# Nanobody replacements against embryo-specific ATS3

The target is embryo-specific ATS3 from Dillenia turbinata, possibly one domain of it: MIRLVSILLFSPLFFVFSQSNPITPQPHKLESFQIKTNQNARTCSFTVTIRTSCSSVTYTRDQISLSFGDAYGNQVYAPRIDNPAERTFERCSSDTFQIYGPCTYQICYVYLYRSGRDGWMPETVTIYGYNSSPVTFTYNTFIPGDTWYGFNLCGHASSSL

The starting binder is a nanobody: EVQLAESGGGLVEPGGSLRLSCAASGRISRFDLMGWGRQAPGKQRELVATIWGNGNIFYVDSVKGRFTISRDNAKNTVYLQMNSLKPEDTAVYYCNAFASVEGDEPYNSWGQGTQVTVSS

In silico complex, binder last:
């Protein structure tokens, strides 16, 4: 019986990672978005961090609401996360929120709702939870008013692993 | 109901360190999170750091790189190591736990708070 132990030297001679060119998710308006009022899931806590772009207006007085959820119908809704007394959503800043809602599995959608005249350019929304790896959605655009605007990657949930 | 016992606050010079501890007890089937908030005079309470049962960790930007949250599962205890303390870290620090109990509403509990004062 012959045991062959081949020790190949491994020289880490790598360079630029060749990424396939995936379709970068883009935010979209949601024509018909319903806030769920009754859900049969226990309550969980989520932490949401929103960075406002350095290209935003200096400060917005607009009313900002947030919704997010998973592929299984569990939706977290947070109306009016803005706080003018705290000057939320200042240019170049991050704001952090503790939000309660139905427990979810992996979060795969997020929508922002803005009402007002000031405008606002979110850069990122990052969501932490118990049954969800942290997920970041990159807006980097002034968002339209009076509509839910964001990302739904739940149709691609198998690729989000 | 979750009971939270805090310790470790005090007076420290700028640049100094403190370690906060919080032991949680009570009937808990699973911690969804444990963490720390703080409230400075005249301000709303803000989240400082949290650790979820799945190991996710959050820090508020103002403490990243200076504070470290950790957890001892055997003791149901969360720690906050606070290094390079600044006068703006002066606040009452509150332990927080949000626990899931099978069949019951989740418990969201805050401790009584411990004063941290960074003298300038």
């Amino acid at each position: 019986m012959i045991r062959l132990v081949s020790i190949l030297l491994f020289s880490p001679l790598f360079f630029v990672f060749s990424q396939s060119n995936p379709i970068t998710p883009q935010p979209h308006k949601l024509e018909s978005f319903q806030i769920k009022t009754n859900q049969n899931a226990r309550t969980c806590s989520f932490t949401v961090t929103i960075r406002t772009s350095c290209s935003s207006v200096t400060y917005t007085r607009d009313q900002i609401s947030l919704s997010f959820g998973d592929a299984y119908g569990n939706q977290v809704y947070a109306p009016r996360i803005d706080n003018p007394a705290e000057r939320t959503f200042e240019r170049c800043s991050s704001d952090t929120f503790q939000i309660y809602g139905p427990c979810t599995y992996q979060i795969c959608y997020v929508y922002l709702y803005r009402s007002g005249r000031d405008g606002w350019m979110p850069e990122t929304v990052t969501i932490y939870g118990y049954n969800s790896s942290p997920v970041t959605f990159t807006y980097n655009t002034f968002i339209p008013g009076d509509t839910w605007y964001g990302f739904n990657l739940c149709g691609h949930a198998s690729s989000s692993l | 109901e979750v009971q939270l016992a805090e310790s470790g606050g005090g007076l420290v010079e700028p640049g100094g360190s403190l370690r906060l501890s919080c032991a949680a007890s009570g009937r808990i089937s699973r911690f969804d999170l444990m963490g720390w908030g703080r409230q400075a005079p005249g301000k709303q309470r803000e989240l400082v750091a949290t650790i979820w049962g799945n190991g996710n960790i959050f820090y508020v930007d103002s403490v990243k790189g200076r504070f470290t949250i950790s957890r001892d599962n055997a003791k149901n205890t969360v720690y906050l190591q606070m290094n390079s303390l600044k006068p703006e870290d002066t606040a009452v620090y509150y332990c927080n736990a949000f626990a899931s109990v099978e069949g019951d509403e989740p418990y969201n509990s805050w401790g009584q708070g411990t004063q941290v004062t960074v003298s300038s």

The site spans target strands bearing Thr47, Thr96, Gln98, Tyr100 and Tyr128, and loops bearing Arg42 and Gly129 to Pro134. All three binder CDR loops and some framework residues meet it. Numbering is sequential along each chain and follows no antibody scheme. Every structure here is computed, and every verdict on binding comes from prediction rather than measurement.

## G53I and N108D

What do G53I in CDR2 and N108D in CDR3 do to the starting design?

They bring a predicted gain and become the reference, the design that the next trial builds on. Ile53 rests against target Tyr130, which glycine only grazed. Asp108 keeps the hydrogen bond to target Tyr100 but loses the packing there. Neither replacement can be credited alone.

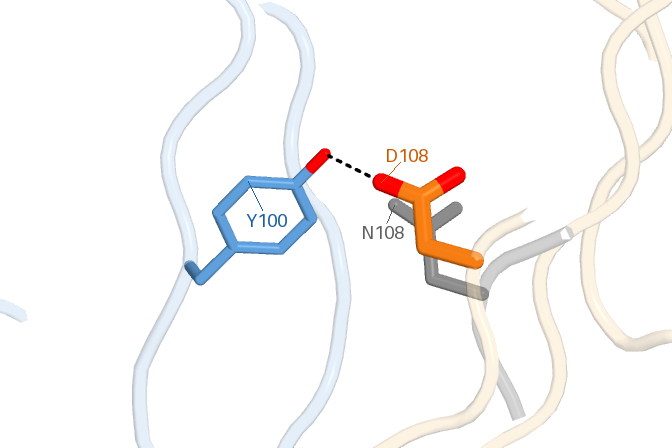
N108D beside target Tyr100, with the old side chain gray, the new one orange and the target blue. The close-ups each come from a single predicted structure, whose polar contacts are dashed; the text follows the consensus of the predictions, so the two can differ.

## W52F and I53T

How does CDR2 respond to W52F with I53T?

The pair comes out ahead in the prediction and is carried forward. Phe52 gives up tryptophan's contact with target Thr47 but still covers Tyr128, Gly129 and Tyr130. Thr53 meets target Tyr130 as isoleucine did. Smaller side chains appear sufficient here, though the contacts do not explain the gain.

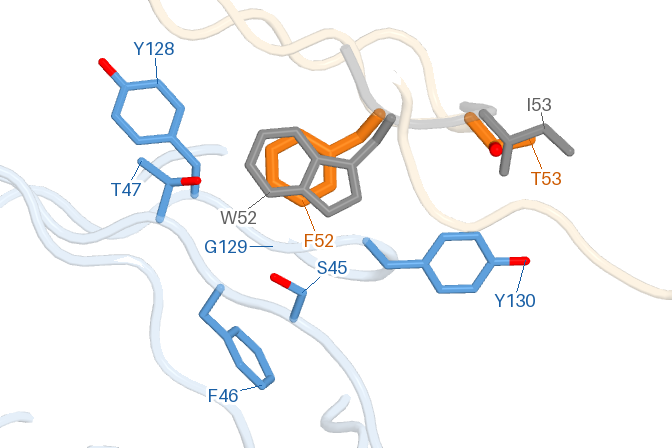
W52F and I53T near target Thr47 and Tyr128 to Tyr130.

## D32M

What happens with D32M in CDR1?

The predicted loss is large, so Asp32 stays. In the reference, aspartate only brushes target Thr43, Cys44 and Tyr130, and methionine does likewise. Elsewhere, binder Gln44 loses a hydrogen bond to target Glu86. The negative charge may matter near target Arg42, its salt-bridge partner in the starting design, but the local contacts leave the cause open.

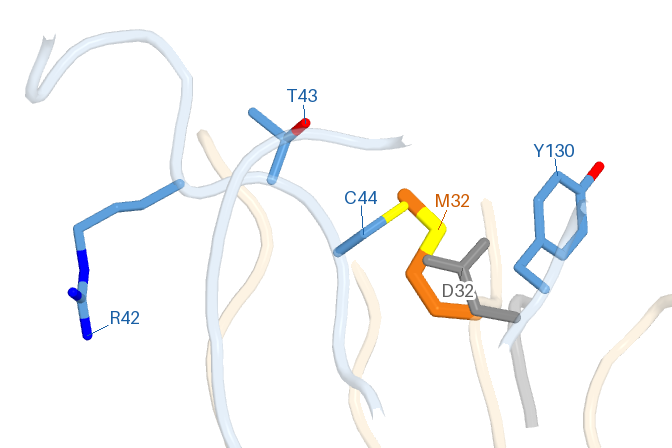
D32M beside target Arg42, Thr43, Cys44 and Tyr130.

## N54V

How does N54V in CDR2 compare with the reference?

It is predicted to bind more weakly and is dropped. Valine still lies against target Tyr130 but cannot make asparagine's hydrogen bonds to the backbone of Gly129 and Tyr130, which probably explains the loss. Binder Thr53 also loses its packing against that tyrosine.

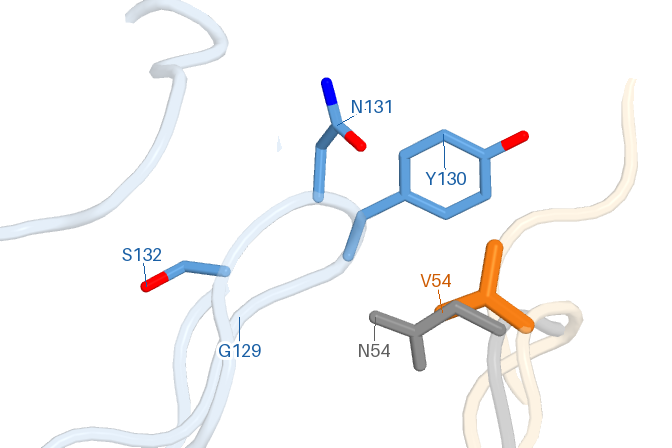
N54V beside the target loop from Gly129 to Ser132.

## R30S and D32Y

What follows from combining R30S and D32Y in CDR1?

The variant falls behind in the prediction, and the reference stands. Binder Arg30 sits near the similarly charged target Arg42, whereas Ser30 makes no lasting contact. Tyr32 presses against target Cys44 and Tyr130, which aspartate only skimmed. The added packing may not repay the lost negative charge, though either replacement could be responsible.

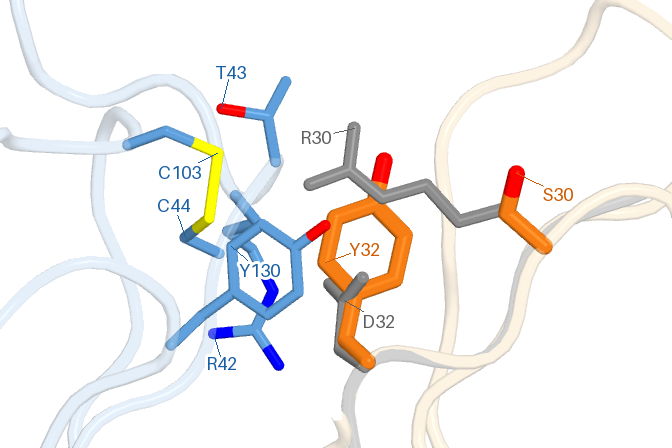
D32Y and R30S near target Arg42, Cys44 and Tyr130.

## D32R and F58G

Where do D32R in CDR1 and F58G in CDR2 leave the design?

They leave it far behind in the prediction, and neither is kept. The variant cannot be placed reliably, so its contacts are unknown. Glycine removes a ring that covered target Thr47, Thr96 and Tyr128, while arginine reverses a charge in the neighborhood of target Arg42. Both are plausible costs.

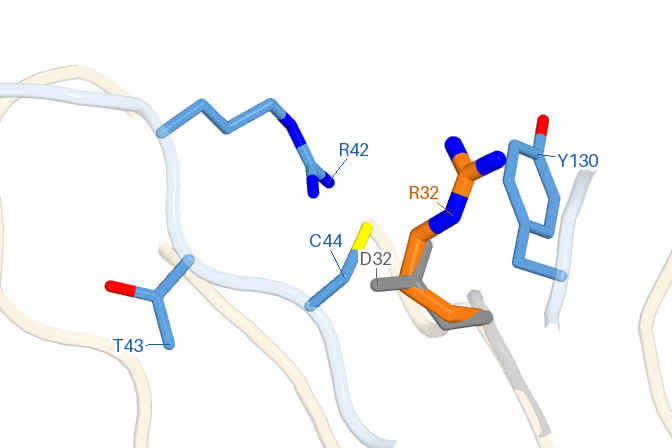
D32R, with the variant laid onto the reference pose, near target Arg42, Cys44 and Tyr130.

## N56L

What is the effect of N56L in CDR2?

Binding is predicted to be much weaker, so Asn56 remains. Its amide hydrogen-bonds to the backbone of target Gly129 and Ser132, and it rests against Pro134. Leucine is similar in size but has no polar group. No dependable pose emerges, so blaming the missing bonds is an inference.

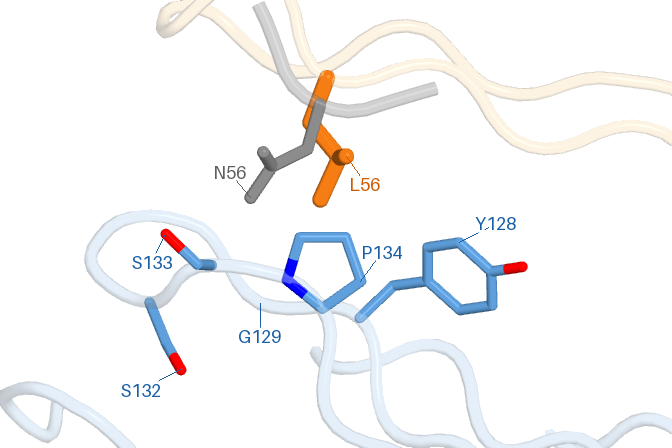
N56L near target Gly129, Ser132 and Pro134.

## R30K and N96G

How do R30K in CDR1 and N96G in CDR3 fare together?

A large predicted loss rules them out, and the pose is uncertain. Lysine retains the positive charge that sat near target Arg42. Asn96 made only glancing contact with target Gln98, but glycine could loosen the base of CDR3. The two effects cannot be separated.

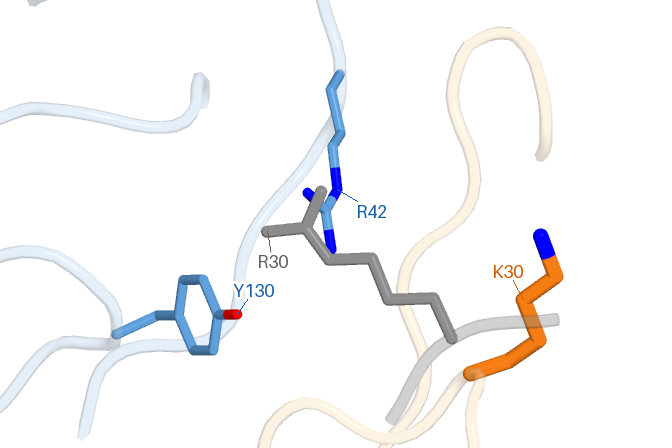
R30K near target Arg42 and Tyr130.

## R30Y and F98W

What comes of R30Y in CDR1 with F98W in CDR3?

This pair comes out far behind in the prediction and is set aside. Tyr30 removes the like-charge pairing and only grazes target Arg42 and Tyr130. Trp98 meets target Thr43, Cys44, Ser45 and Tyr100, just as phenylalanine did. Binder Ser100 gains hydrogen bonds, while binder Asp108 loses packing against target Tyr100. The bigger ring may fit poorly, but these contacts do not account for so large a loss.

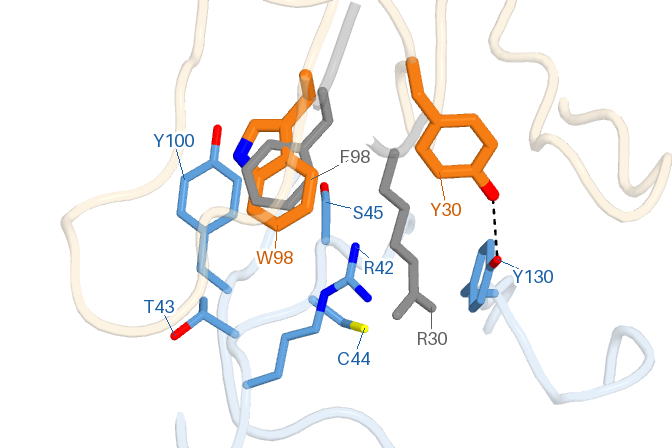
F98W and R30Y near target Arg42 to Ser45, Tyr100 and Tyr130.

## R30Q

What does R30Q in CDR1 do by itself?

The variant is predicted to bind more tightly and becomes the reference. Gln30 has no persistent target contact, but binder Ser100 and Glu102 now settle against target Arg42, and Ser100 hydrogen-bonds to the backbone of target Thr43. Removing the nearby positive charge plausibly frees Arg42 to engage CDR3. Serine and tyrosine removed it too, but their accompanying replacements may have masked any benefit.

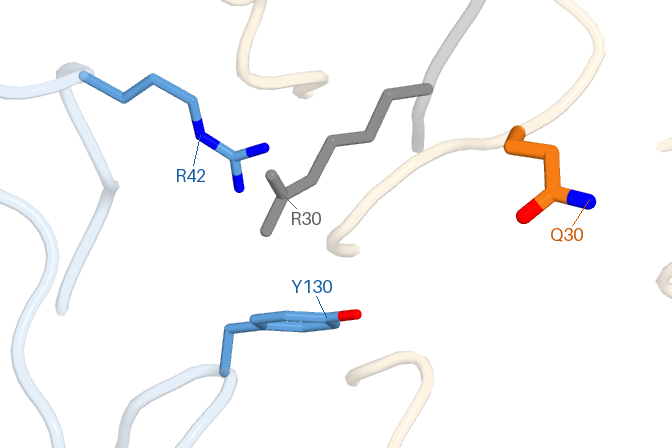
R30Q near target Arg42 and Tyr130.

## D32G and V101E

Which way do D32G in CDR1 and V101E in CDR3 move the design?

They produce a predicted loss and are not retained. Asp32 lies against target Tyr130 in this reference, whereas Gly32 merely brushes target Ser45. Val101 grazed target Arg42, and Glu101 finds no stable partner despite its complementary charge. Binder Phe31 gains packing, but binder Asn54 and Ser100 lose hydrogen bonds to the backbone of target Gly129 and Thr43 respectively, which may outweigh it.

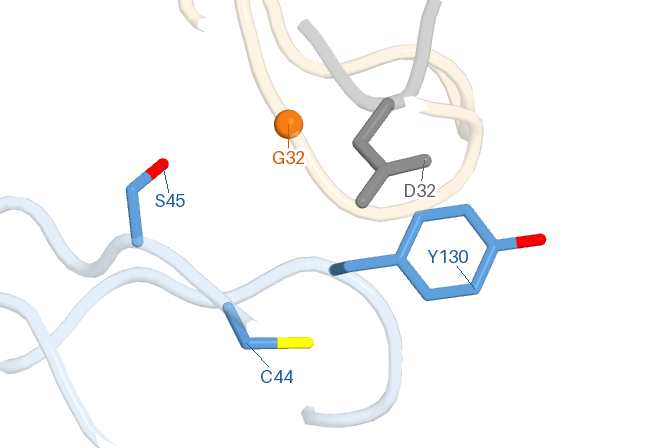
D32G beside target Cys44, Ser45 and Tyr130.

## N56R and P106T

How does the design take N56R in CDR2 and P106T in CDR3?

It is predicted to bind far more weakly, so the reference holds. The new contacts are unknown because no pose is trustworthy. The trial removes both the amide bonded to target Gly129 and Ser132 and the proline resting on target Thr43. The result agrees with N56L, although P106T may contribute.

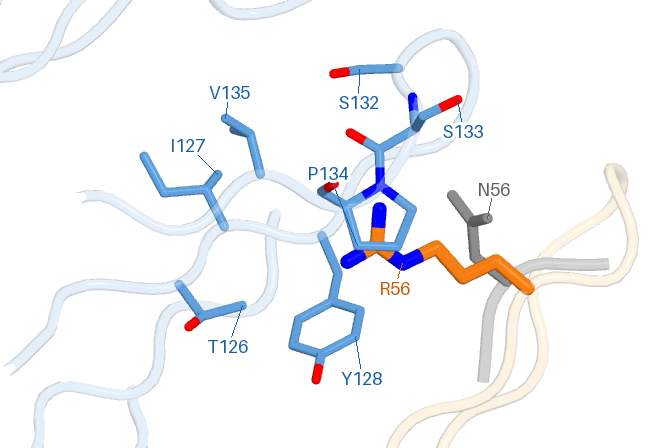
N56R, with the variant laid onto the reference pose, near target Tyr128, Ser132 and Pro134.

## L33Q and F58Y

What results from L33Q in CDR1 plus F58Y in CDR2?

The prediction puts them behind, and both are discarded. Gln33 hydrogen-bonds to target Ser45, which leucine hardly reached. Tyr58 adds a hydrogen bond to target Thr96 but loses contact with Thr49. Binder Leu47 also leaves target Thr96, and binder Ser100 loses its bond to target Thr43. The new bonds may not cover these losses and the cost of taking polar groups out of water.

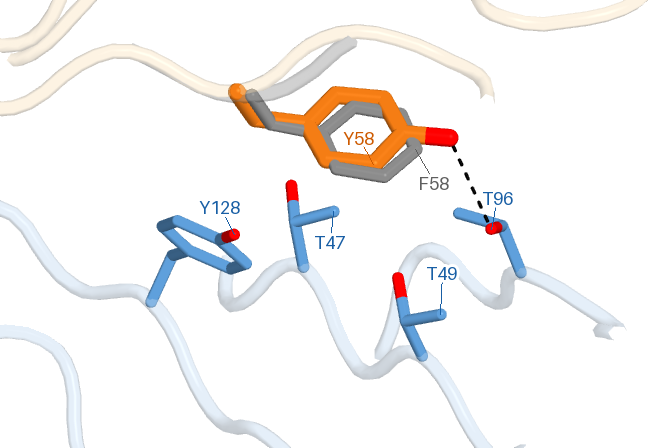
F58Y beside target Thr47, Thr49, Thr96 and Tyr128.

## N96T

Does N96T in CDR3 help or hurt?

It gives a predicted loss, so Asn96 is kept. In this reference the asparagine hydrogen-bonds to target Gln98, while threonine, probably too short, makes no consistent contact. Binder Thr50 gains a bond to target Thr47, but binder Glu102 loses its packing against target Arg42.

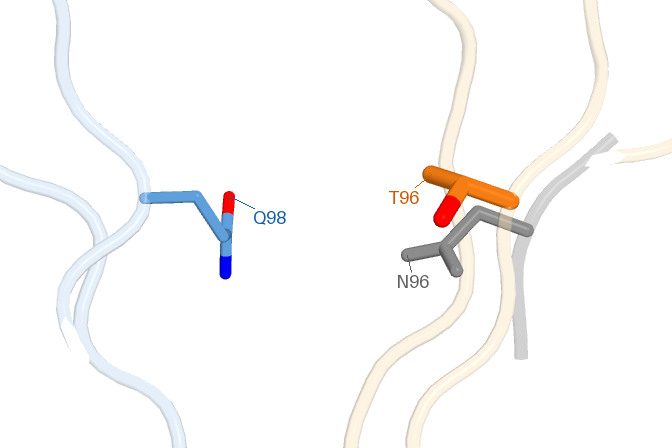
N96T near target Gln98.

## F98Y and E102Y

What do F98Y and E102Y do in CDR3?

They cause a large predicted loss, leaving the reference unchanged. Phe98 lay against target Cys44, Ser45 and Tyr100, and Glu102 formed a salt bridge with target Arg42. Neither tyrosine holds a contact, and the binder shifts, with Phe52 and Pro106 losing packing too. The added hydroxyl at 98, the missing charge at 102, or both may be responsible.

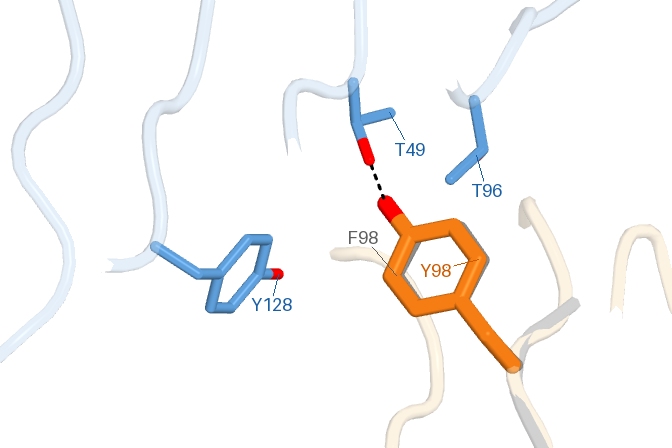
F98Y, with the old binder laid onto the new pose, near target Thr49, Thr96 and Tyr128.

## The resulting design

The best design carries R30Q, W52F, G53T and N108D. It comes out far ahead of the start in the prediction, with a confidently modelled interface.

Its sequence is: EVQLAESGGGLVEPGGSLRLSCAASGRISQFDLMGWGRQAPGKQRELVATIFTNGNIFYVDSVKGRFTISRDNAKNTVYLQMNSLKPEDTAVYYCNAFASVEGDEPYDSWGQGTQVTVSS

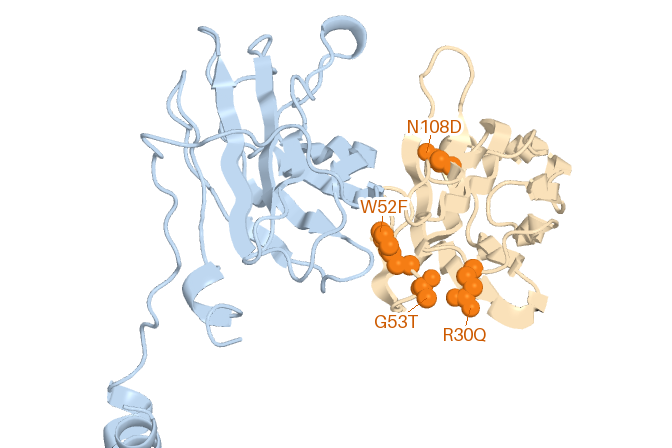
The final complex, with the target pale blue, the binder pale orange and side chains that differ from the start as orange spheres.

The predictions favor a CDR2 that fits the target's Tyr128 to Pro134 stretch, with Phe52 and Thr53 for packing and asparagines at 54 and 56 for hydrogen bonds to the backbone. They also favor keeping binder Phe58 over the target's strand threonines and binder Phe98 against target Cys44, Ser45 and Tyr100, although both were only replaced alongside other changes. Binder Asn96 and Asp108 supply polar partners for target Gln98 and Tyr100, while framework Gln44, Leu47 and Asp61 extend the interface.

Around target Arg42, the predictions prefer neutral glutamine at binder position 30, with the acidic Asp32 and Glu102 retained. They disfavor a positive charge at 30, hydrophobic substitutes for the CDR2 asparagines, and new contacts that come at the expense of established hydrogen bonds to the target backbone.